The target is a carrier domain-containing protein from Actinomycetes.

Target sequence: MTAPALDDWLAEKIAGYLSVTPESVDRDRSLADYGLDSVYAVTLCGEIEDEFGLVVEPTLAWDHPTVNAMSDHLETLLGSGV

Starting nanobody, numbered sequentially along the chain: QVQLVESGGGLVQPGGSLRLSCAASGFTFSDYAMNWYRQVPGQGLEWVTSISKSGVIAYADSVKGRFTVSRDNPKSTVSLQMNSLKPEDTGVYYCMAAKGRGGLEYHWGQGTQVTVSS

Structure prediction before any mutation:
């Protein structure tokens, strides 16, 4: 099986929270517009930190409110080496 | 004793391939995200790729489509297949293991030299 890319993994997590398929998630649409609430946003931050050994700000989904924006930001964090 | 040991570096012509390996010991490898960085002469440390503890992958734009990262948890190794190599890929390649929320624990290898030159 092909290992998932970061943006695909994010879409899968968000689809799971919303109980929809990953392919139905518009990666340029605001997560707030999908009804992603603050509990799921905080849960997502914890999953990212644990999965990659990263530090992410708790406002991640607010500051980077689409799958694509969040993915780009996480790549920036990986690039800083912390 | 925590140890990360990179191998597989060398001299290769542009367009060539190399496969780097990083062997880990002294910690629970499957708990760690694994990363490759390179020290490029005159540019400092540059991120190349990451593979998360469950196998989720991210690549720097400069290497997408040319480099492939993989991990073998039973053997405690991470590998980097580097194809279509360019002179700008020249550098010392380091593996790095990261664990914990907030990146609380990091381990670095000593590096392996990759030189891409005519």
């Amino acid at each position: 099986m092909t290992a998932p890319a970061l943006d695909d993994w994010l879409a899968e997590k968000i689809a799971g929270y919303l109980s929809v398929t990953p392919e139905s998630v518009d990666r340029d649409r605001s997560l707030a517009d999908y009804g992603l609430d603050s509990v799921y946003a905080v849960t997502l931050c914890g999953e990212i930190e644990d999965e990659f050994g990263l530090v992410v700000e708790p406002t991640l989904a607010w500051d980077h409110p689409t799958v694509n924006a969040m993915s780009d930001h996480l790549e920036t964090l990986l690039g800083s080496g912390v | 004793q925590v140890q990360l040991v990179e191998s597989g570096g060398g001299l290769v012509q542009p367009g060539g391939s190399l496969r780097l390996s990083c062997a880990a010991s002294g910690f629970t490898f499957s708990d760690y995200a694994m990363n490759w960085y390179r020290q490029v002469p005159g540019q400092g440390l540059e991120w190349v790729t990451s593979i998360s503890k469950s196998g989720v992958i991210a690549y720097a734009d400069s290497v997408k489509g040319r480099f492939t990262v993989s991990r073998d948890n039973p053997k405690s190794t991470v590998s980097l297949q580097m194809n279509s190599l360019k002179p700008e890929d020249t550098g010392v390649y380091y593996c790095m293991a990261a664990k914990g929320r907030g990146g609380l624990e990091y381990h670095w290898g000593q590096g392996t030299q990759v030189t891409v030159s005519s």

Every structure and effect described here is a computed prediction, and none has been confirmed by experiment.

## Step 1: A33K/A98L

The binder's A33, in CDR1, rests against target F52, while A98, in CDR3, grazes target F52 and G53. With both swaps, the design is predicted to bind far more weakly than the starting nanobody, which remains the running best. The variant has no reliable placement on the target. Larger side chains may crowd F52, but neither swap can be blamed individually.

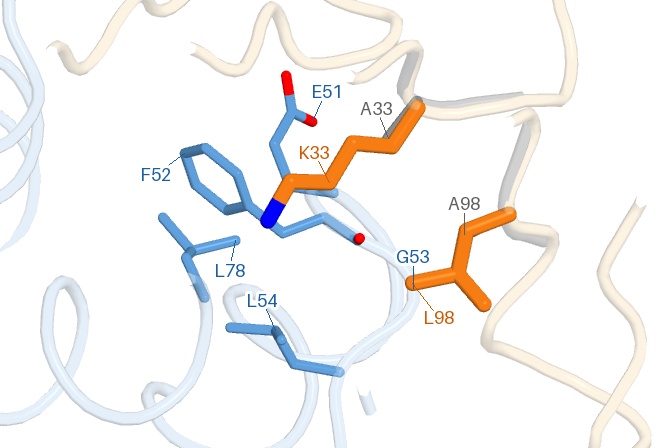
A33K/A98L overlaid on the earlier pose near target F52 and G53, with old side chains gray, new ones orange and target residues blue. Dashes in these pictures mark polar contacts in a single prediction; the text goes by what most predictions agree on, which may be fewer bonds.

## Step 2: G100D/G103P

Both CDR3 glycines lightly touch the target, G100 at E49, G53 and L54, and G103 at G53, L54 and V55. Predicted binding is much weaker, and the pair is dropped. No dependable complex emerges. Aspartate could repel target E49, and proline could restrict the loop's backbone.

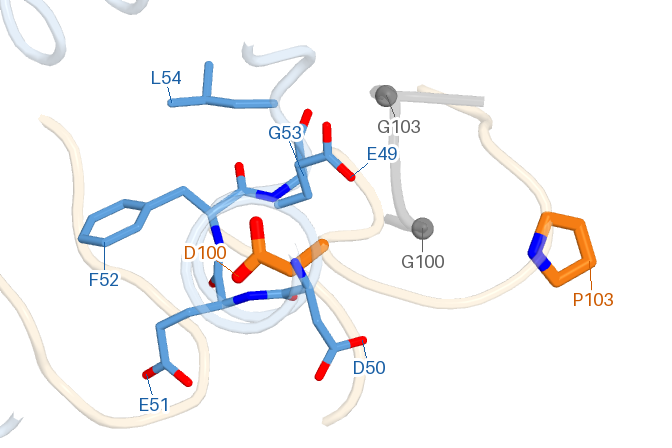
G100D/G103P overlaid on the earlier pose near target E49, G53 and L54.

## Step 3: A33S

This swap adds a hydroxyl to the binder methyl group that meets target F52. The variant is predicted to bind far more weakly and is set aside. Its placement is uncertain, but the result suggests that the aromatic ring favors a nonpolar neighbor.

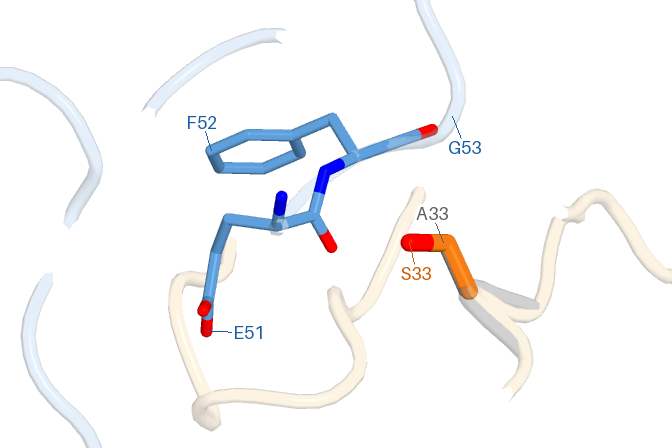
A33S overlaid on the earlier pose near target E51, F52 and G53.

## Step 4: Y106K

Y106, in CDR3, lies against V82, the target's last residue. The lysine variant is predicted to bind more tightly and becomes the running best. K106 keeps the V82 contact and adds hydrogen bonds to the backbone of target G81 and V82, although binder R101 loses contact with target D50. A flexible, positively charged donor probably suits the exposed backbone oxygens at the chain's end.

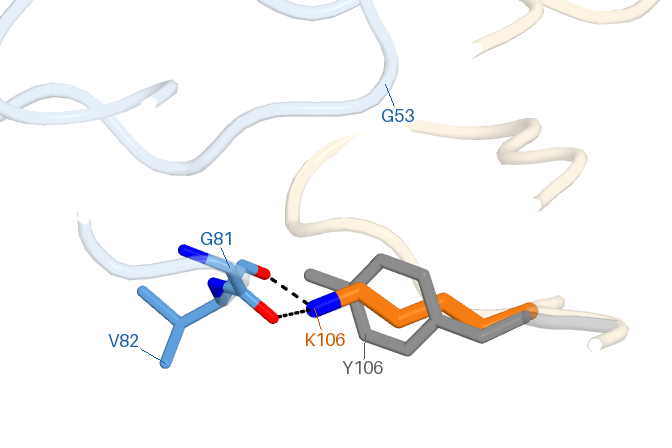
Y106K with target G53, G81 and V82.

## Step 5: G103Y

In the running best, binder G103 forms a backbone hydrogen bond with target G53. Tyrosine here is predicted to make binding much weaker and is not kept. The complex cannot be modelled with confidence. Such a close backbone approach may leave no room for a ring, or the loop may need glycine's flexibility.

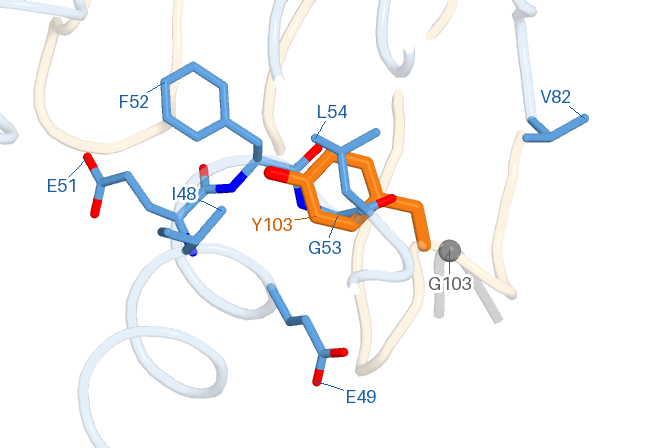
G103Y overlaid on the earlier pose near target F52, G53 and L54.

## Step 6: G55L/G100Y

The binder's G55, in CDR2, brushes target A3, P4 and E51, and its G100 brushes target E49, G53 and L54. Together the swaps are predicted to weaken binding greatly, so the running best stands. No trustworthy binding arrangement is found, and the effects of the two changes cannot be separated.

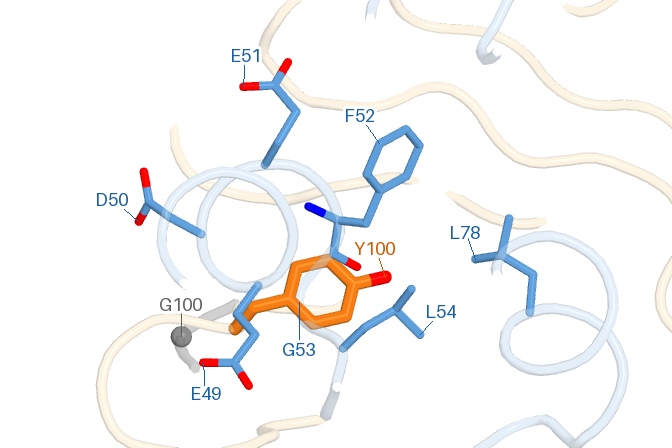
G100Y overlaid on the earlier pose near target E49, G53 and L54.

## Step 7: K99R/G100K

In CDR3, K99 makes only marginal contact with target G53, and G100 with target E49, G53 and L54. This design is predicted to bind more tightly, and both swaps are carried forward. R99 remains peripheral, whereas K100 forms a salt bridge with target E49 and lies along E49 and V55. Binder R101 gives up its own E49 contact. The new charge pair is the likeliest explanation, though neither swap is tested alone.

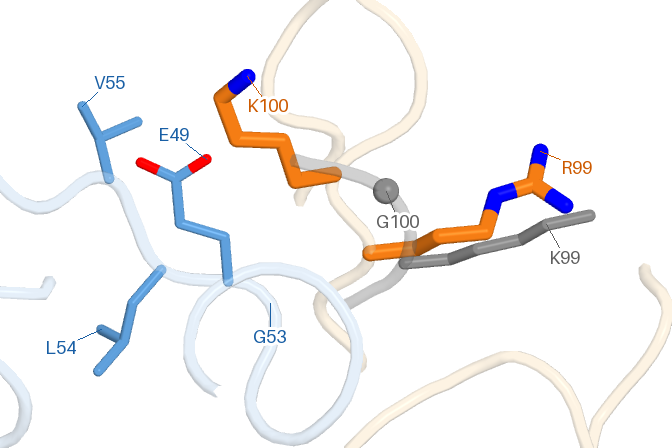
K99R/G100K with target E49, G53, L54 and V55.

## Step 8: A33S

Binder A33 still sits against target F52 in the running best, which now carries Y106K/K99R/G100K. On this background, serine is again predicted to bind far more weakly, and alanine stays. S33 loses F52 and only skims target E51. In CDR2, K53 loses its packing against target D50 and E51, and V56 loses target P4. The small nonpolar contact appears to help seat the neighboring loop.

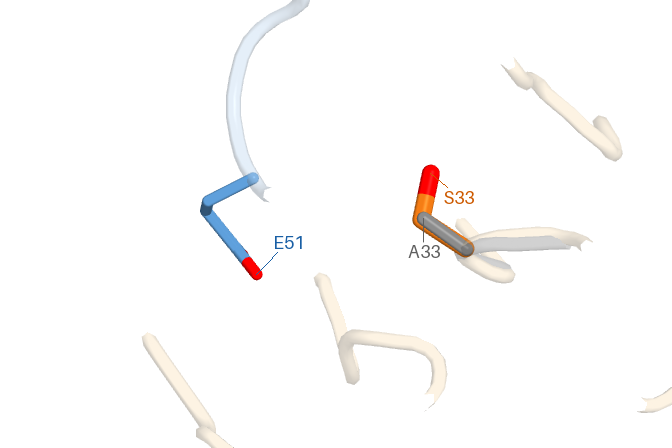
A33S near target E51, with the old binder overlaid on the new pose.

## Step 9: I57T/K106Y

I57, in CDR2, contacts target A3 and forms backbone hydrogen bonds with target P4 and L6, while binder K106 bonds to the backbone of target G81. A large drop in binding strength is predicted, and neither swap is retained. The variant finds no convincing position. Undoing Y106K probably costs something, but the starting design accommodated tyrosine there, so the polar threonine may also contribute.

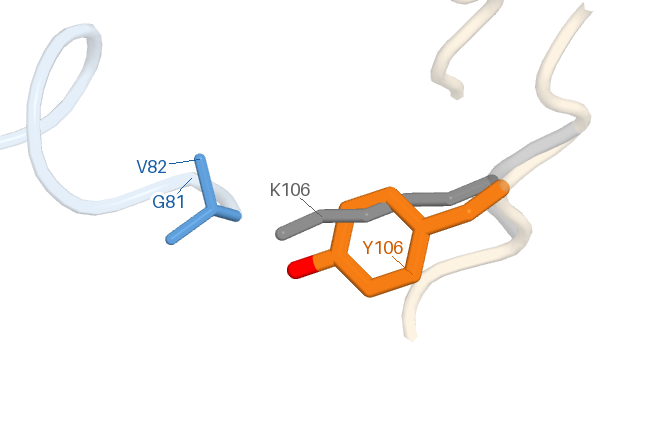
K106Y overlaid on the earlier pose near target G81 and V82.

## Step 10: N35L

N35, in CDR1, is in faint contact with target L78. The leucine variant is predicted to bind much more weakly and is discarded. The binder shifts, leaving L35 just within reach of target V42. Binder A58 separates from target L6, and binder D61 moves away from the like-charged target E75. Leucine might seem a natural partner for L78, but it apparently disturbs how the binder sits.

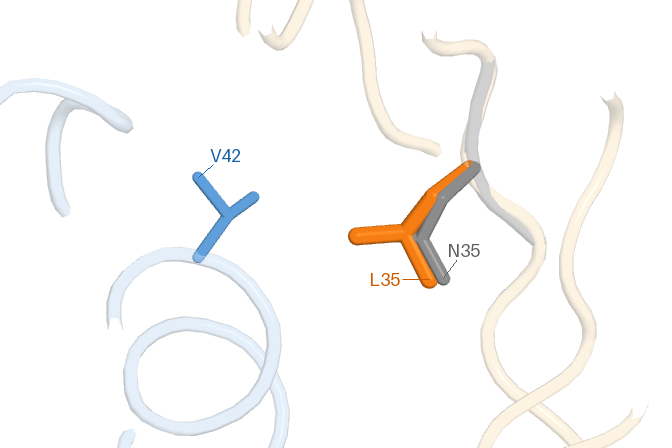
N35L near target V42, with the old binder overlaid on the new pose.

## Step 11: L104I

L104, in CDR3, leans on target G53 and V55. Predicted binding is essentially unchanged, and the running best keeps leucine. I104 contacts target L54 and V55, while binder A98 loses target G53 and binder K100 loses target V55. The two hydrophobic isomers seem to cover this loop comparably well.

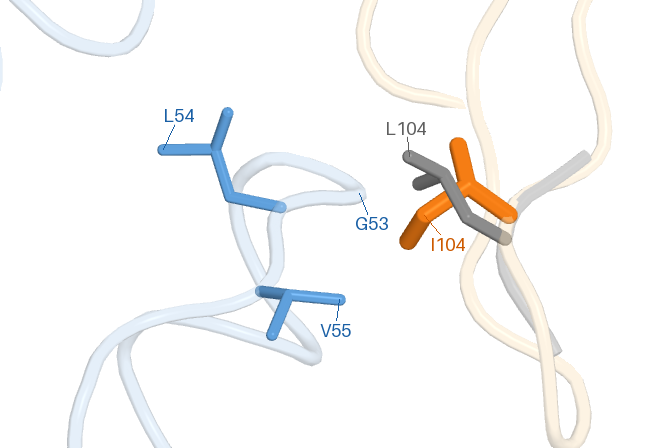
L104I with target G53, L54 and V55.

## Step 12: K100Y

Binder K100 supplies a salt bridge to target E49 and also contacts target V55. With tyrosine, the design is predicted to bind far more weakly, so lysine remains. The binder adopts a different pose, in which Y100 meets target L6, E51 and F52 and forms a hydrogen bond with E51. These contacts apparently do not replace the original arrangement, supporting the value of a positive charge near E49.

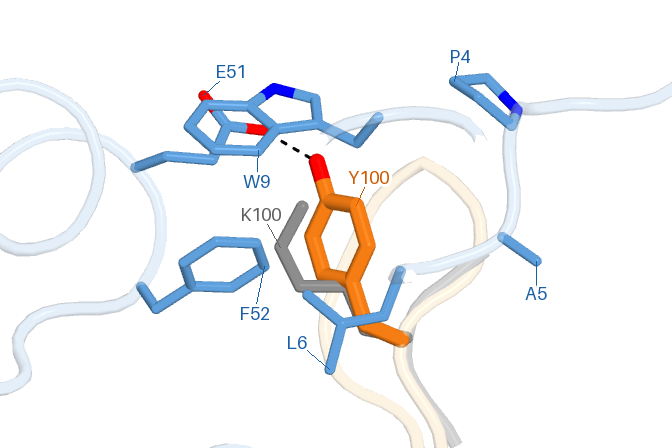
K100Y near target L6, E51 and F52, with the old binder overlaid on the new pose.

## Step 13: G55Y

Binder G55 sits at the fringe of target A3, P4 and E51. The variant is predicted to bind about as tightly as the running best and does not replace it. Y55 makes the same slight contacts, suggesting that the ring has room but little to grip. This tolerance also makes G100Y the likelier problem in step 6.

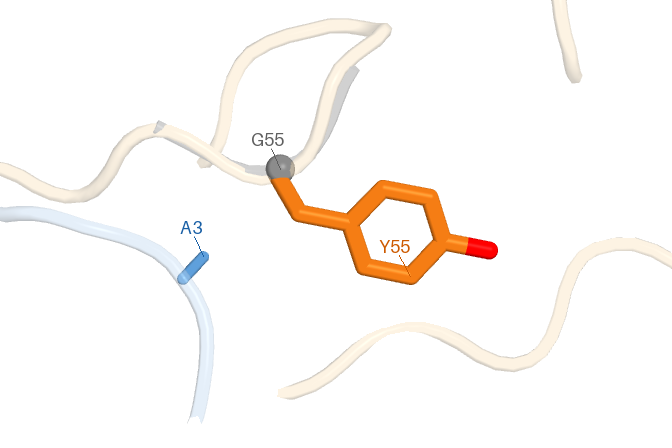
G55Y with target A3.

## Step 14: S54G/A98Y

S54, in CDR2, forms hydrogen bonds with target E51 through both backbone and side chain, and binder A98 now rests on target G53. The predicted result is much weaker binding, and the pair is rejected. G54 keeps only the backbone bond, Y98 still contacts G53, and binder K100 gains a contact with that same target residue. The missing hydroxyl, strain from the tyrosine, or both could be responsible.

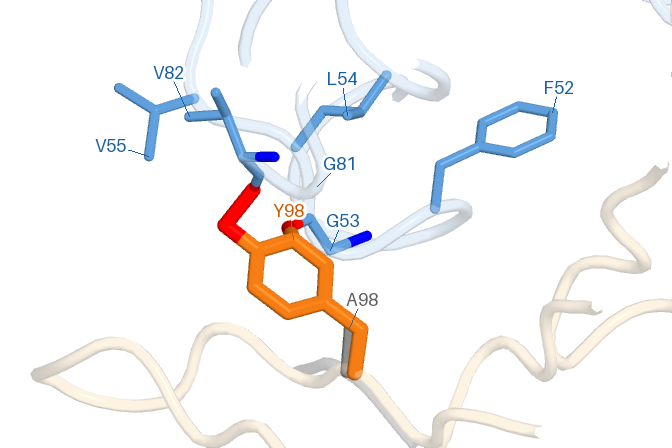
A98Y with target F52, G53, L54 and V55.

## Step 15: S50R/V56A

In CDR2, S50 touches target L78, and V56 nestles among target P4, L6, W9 and F52. This variant is predicted to bind more weakly and is not adopted. R50 keeps L78, contacts target F52 and bonds to the backbone of target F52 and G53, while binder K64 gains a salt bridge with target E75. However, A56 retains only W9 and F52, binder Y37 loses its hydrogen bond to L78, and binder K53 loses packing against target D50. The added polar contacts seem not to repay these losses, though neither swap is isolated.

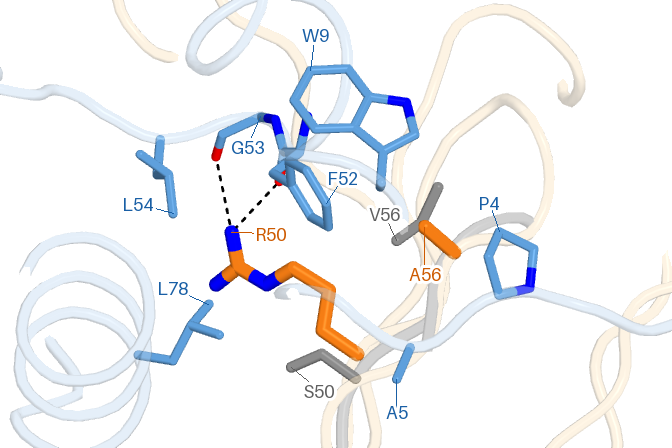
S50R/V56A with target P4, W9, F52, G53 and L78.

## Step 16: K53R

Binder K53 lies against target D50 and E51, forming a salt bridge with the first and a backbone hydrogen bond with the second. Arginine is predicted to bind far more weakly, leaving the running best unchanged. No reliable complex is obtained. Since the charge is preserved, lysine's size or shape may matter.

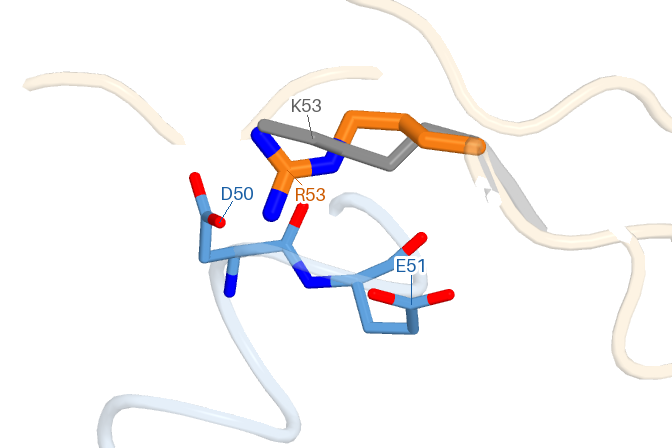
K53R overlaid on the earlier pose near target D50 and E51.

## Step 17: A98I

The binder's A98 sits against target G53. Much weaker binding is predicted for isoleucine, which is not carried forward. The binder's position on the target becomes uncertain. This isolated swap suggests that space here is limited, consistent with the paired swaps to leucine and tyrosine.

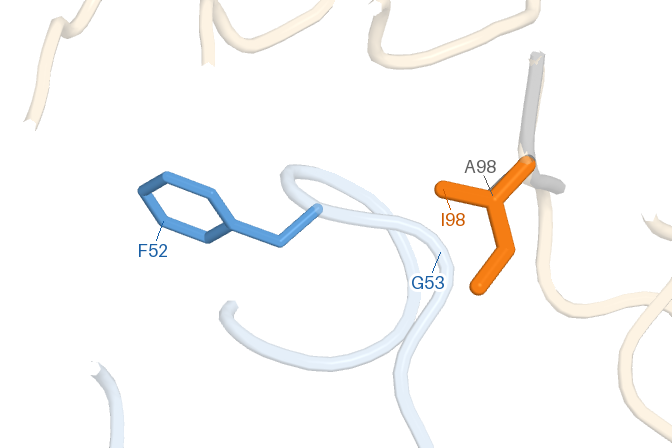
A98I overlaid on the earlier pose near target F52 and G53.

## Step 18: I57R

Binder I57 touches target A3 and pairs its backbone with target P4 and L6. The swap makes no appreciable difference to predicted binding, and isoleucine stays. R57 keeps the A3 contact and the P4 bond but lacks the L6 bond. Binder V56 gains target A5, while binder A58 loses target L6. An interaction made largely through the backbone may explain the tolerance of such a different side chain.

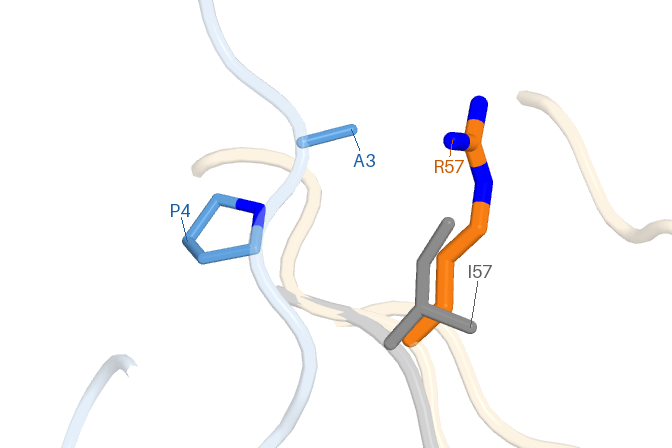
I57R with target A3 and P4.

## Step 19: I57V

This swap removes one carbon from the binder side chain beside target A3, at the position whose backbone bonds to target P4 and L6. The design is predicted to bind more tightly and becomes the running best. V57 preserves all of these contacts, so they do not explain the gain.

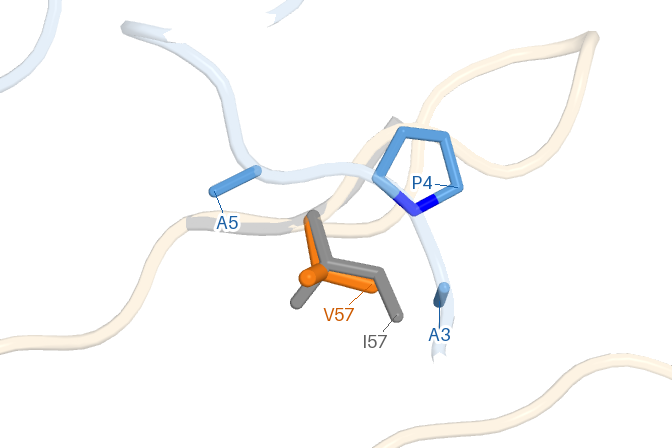
I57V with target A3, P4 and A5.

## The resulting design and the target's preferences

The best design overall carries I57V/K99R/G100K/Y106K. It is predicted to bind far more tightly than the starting nanobody, with a confidently modelled interface.

Final sequence: QVQLVESGGGLVQPGGSLRLSCAASGFTFSDYAMNWYRQVPGQGLEWVTSISKSGVVAYADSVKGRFTVSRDNPKSTVSLQMNSLKPEDTGVYYCMAARKRGGLEKHWGQGTQVTVSS

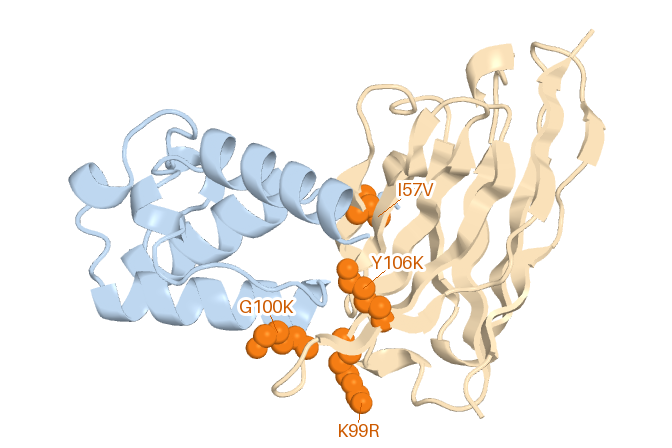
The final complex, with the target pale blue, the binder pale orange and the side chains that differ from the start shown as orange spheres.

The predictions favor a binder that complements the target's acidic helical stretch, E49 to E51. Binder K100 pairs with E49, binder K53 pairs with D50, and the binder's S52 and S54 form hydrogen bonds with E51. Another lysine, at binder position 106, suits the backbone near the target's C-terminus.

Around target F52, compact nonpolar side chains are favored, with alanine at binder position 33 and valine at 56, which also reaches target P4 and W9. Binder position 57 pairs with the target's N-terminal backbone and does best with valine among the residues tried. The target's G53 to V55 loop suits a small residue at binder position 98, glycine at 103 and leucine or isoleucine at 104. The binder's framework residues Y37, L45, W47 and W108 cover the target's C-terminal region, although none is varied here.

The predictions argue against serine at binder position 33, leucine at 35, arginine at 53, and bulky side chains at 98 or 103. They also disfavor trading the charge at 100 for an aromatic ring, while a ring at the peripheral position 55 brings no predicted benefit.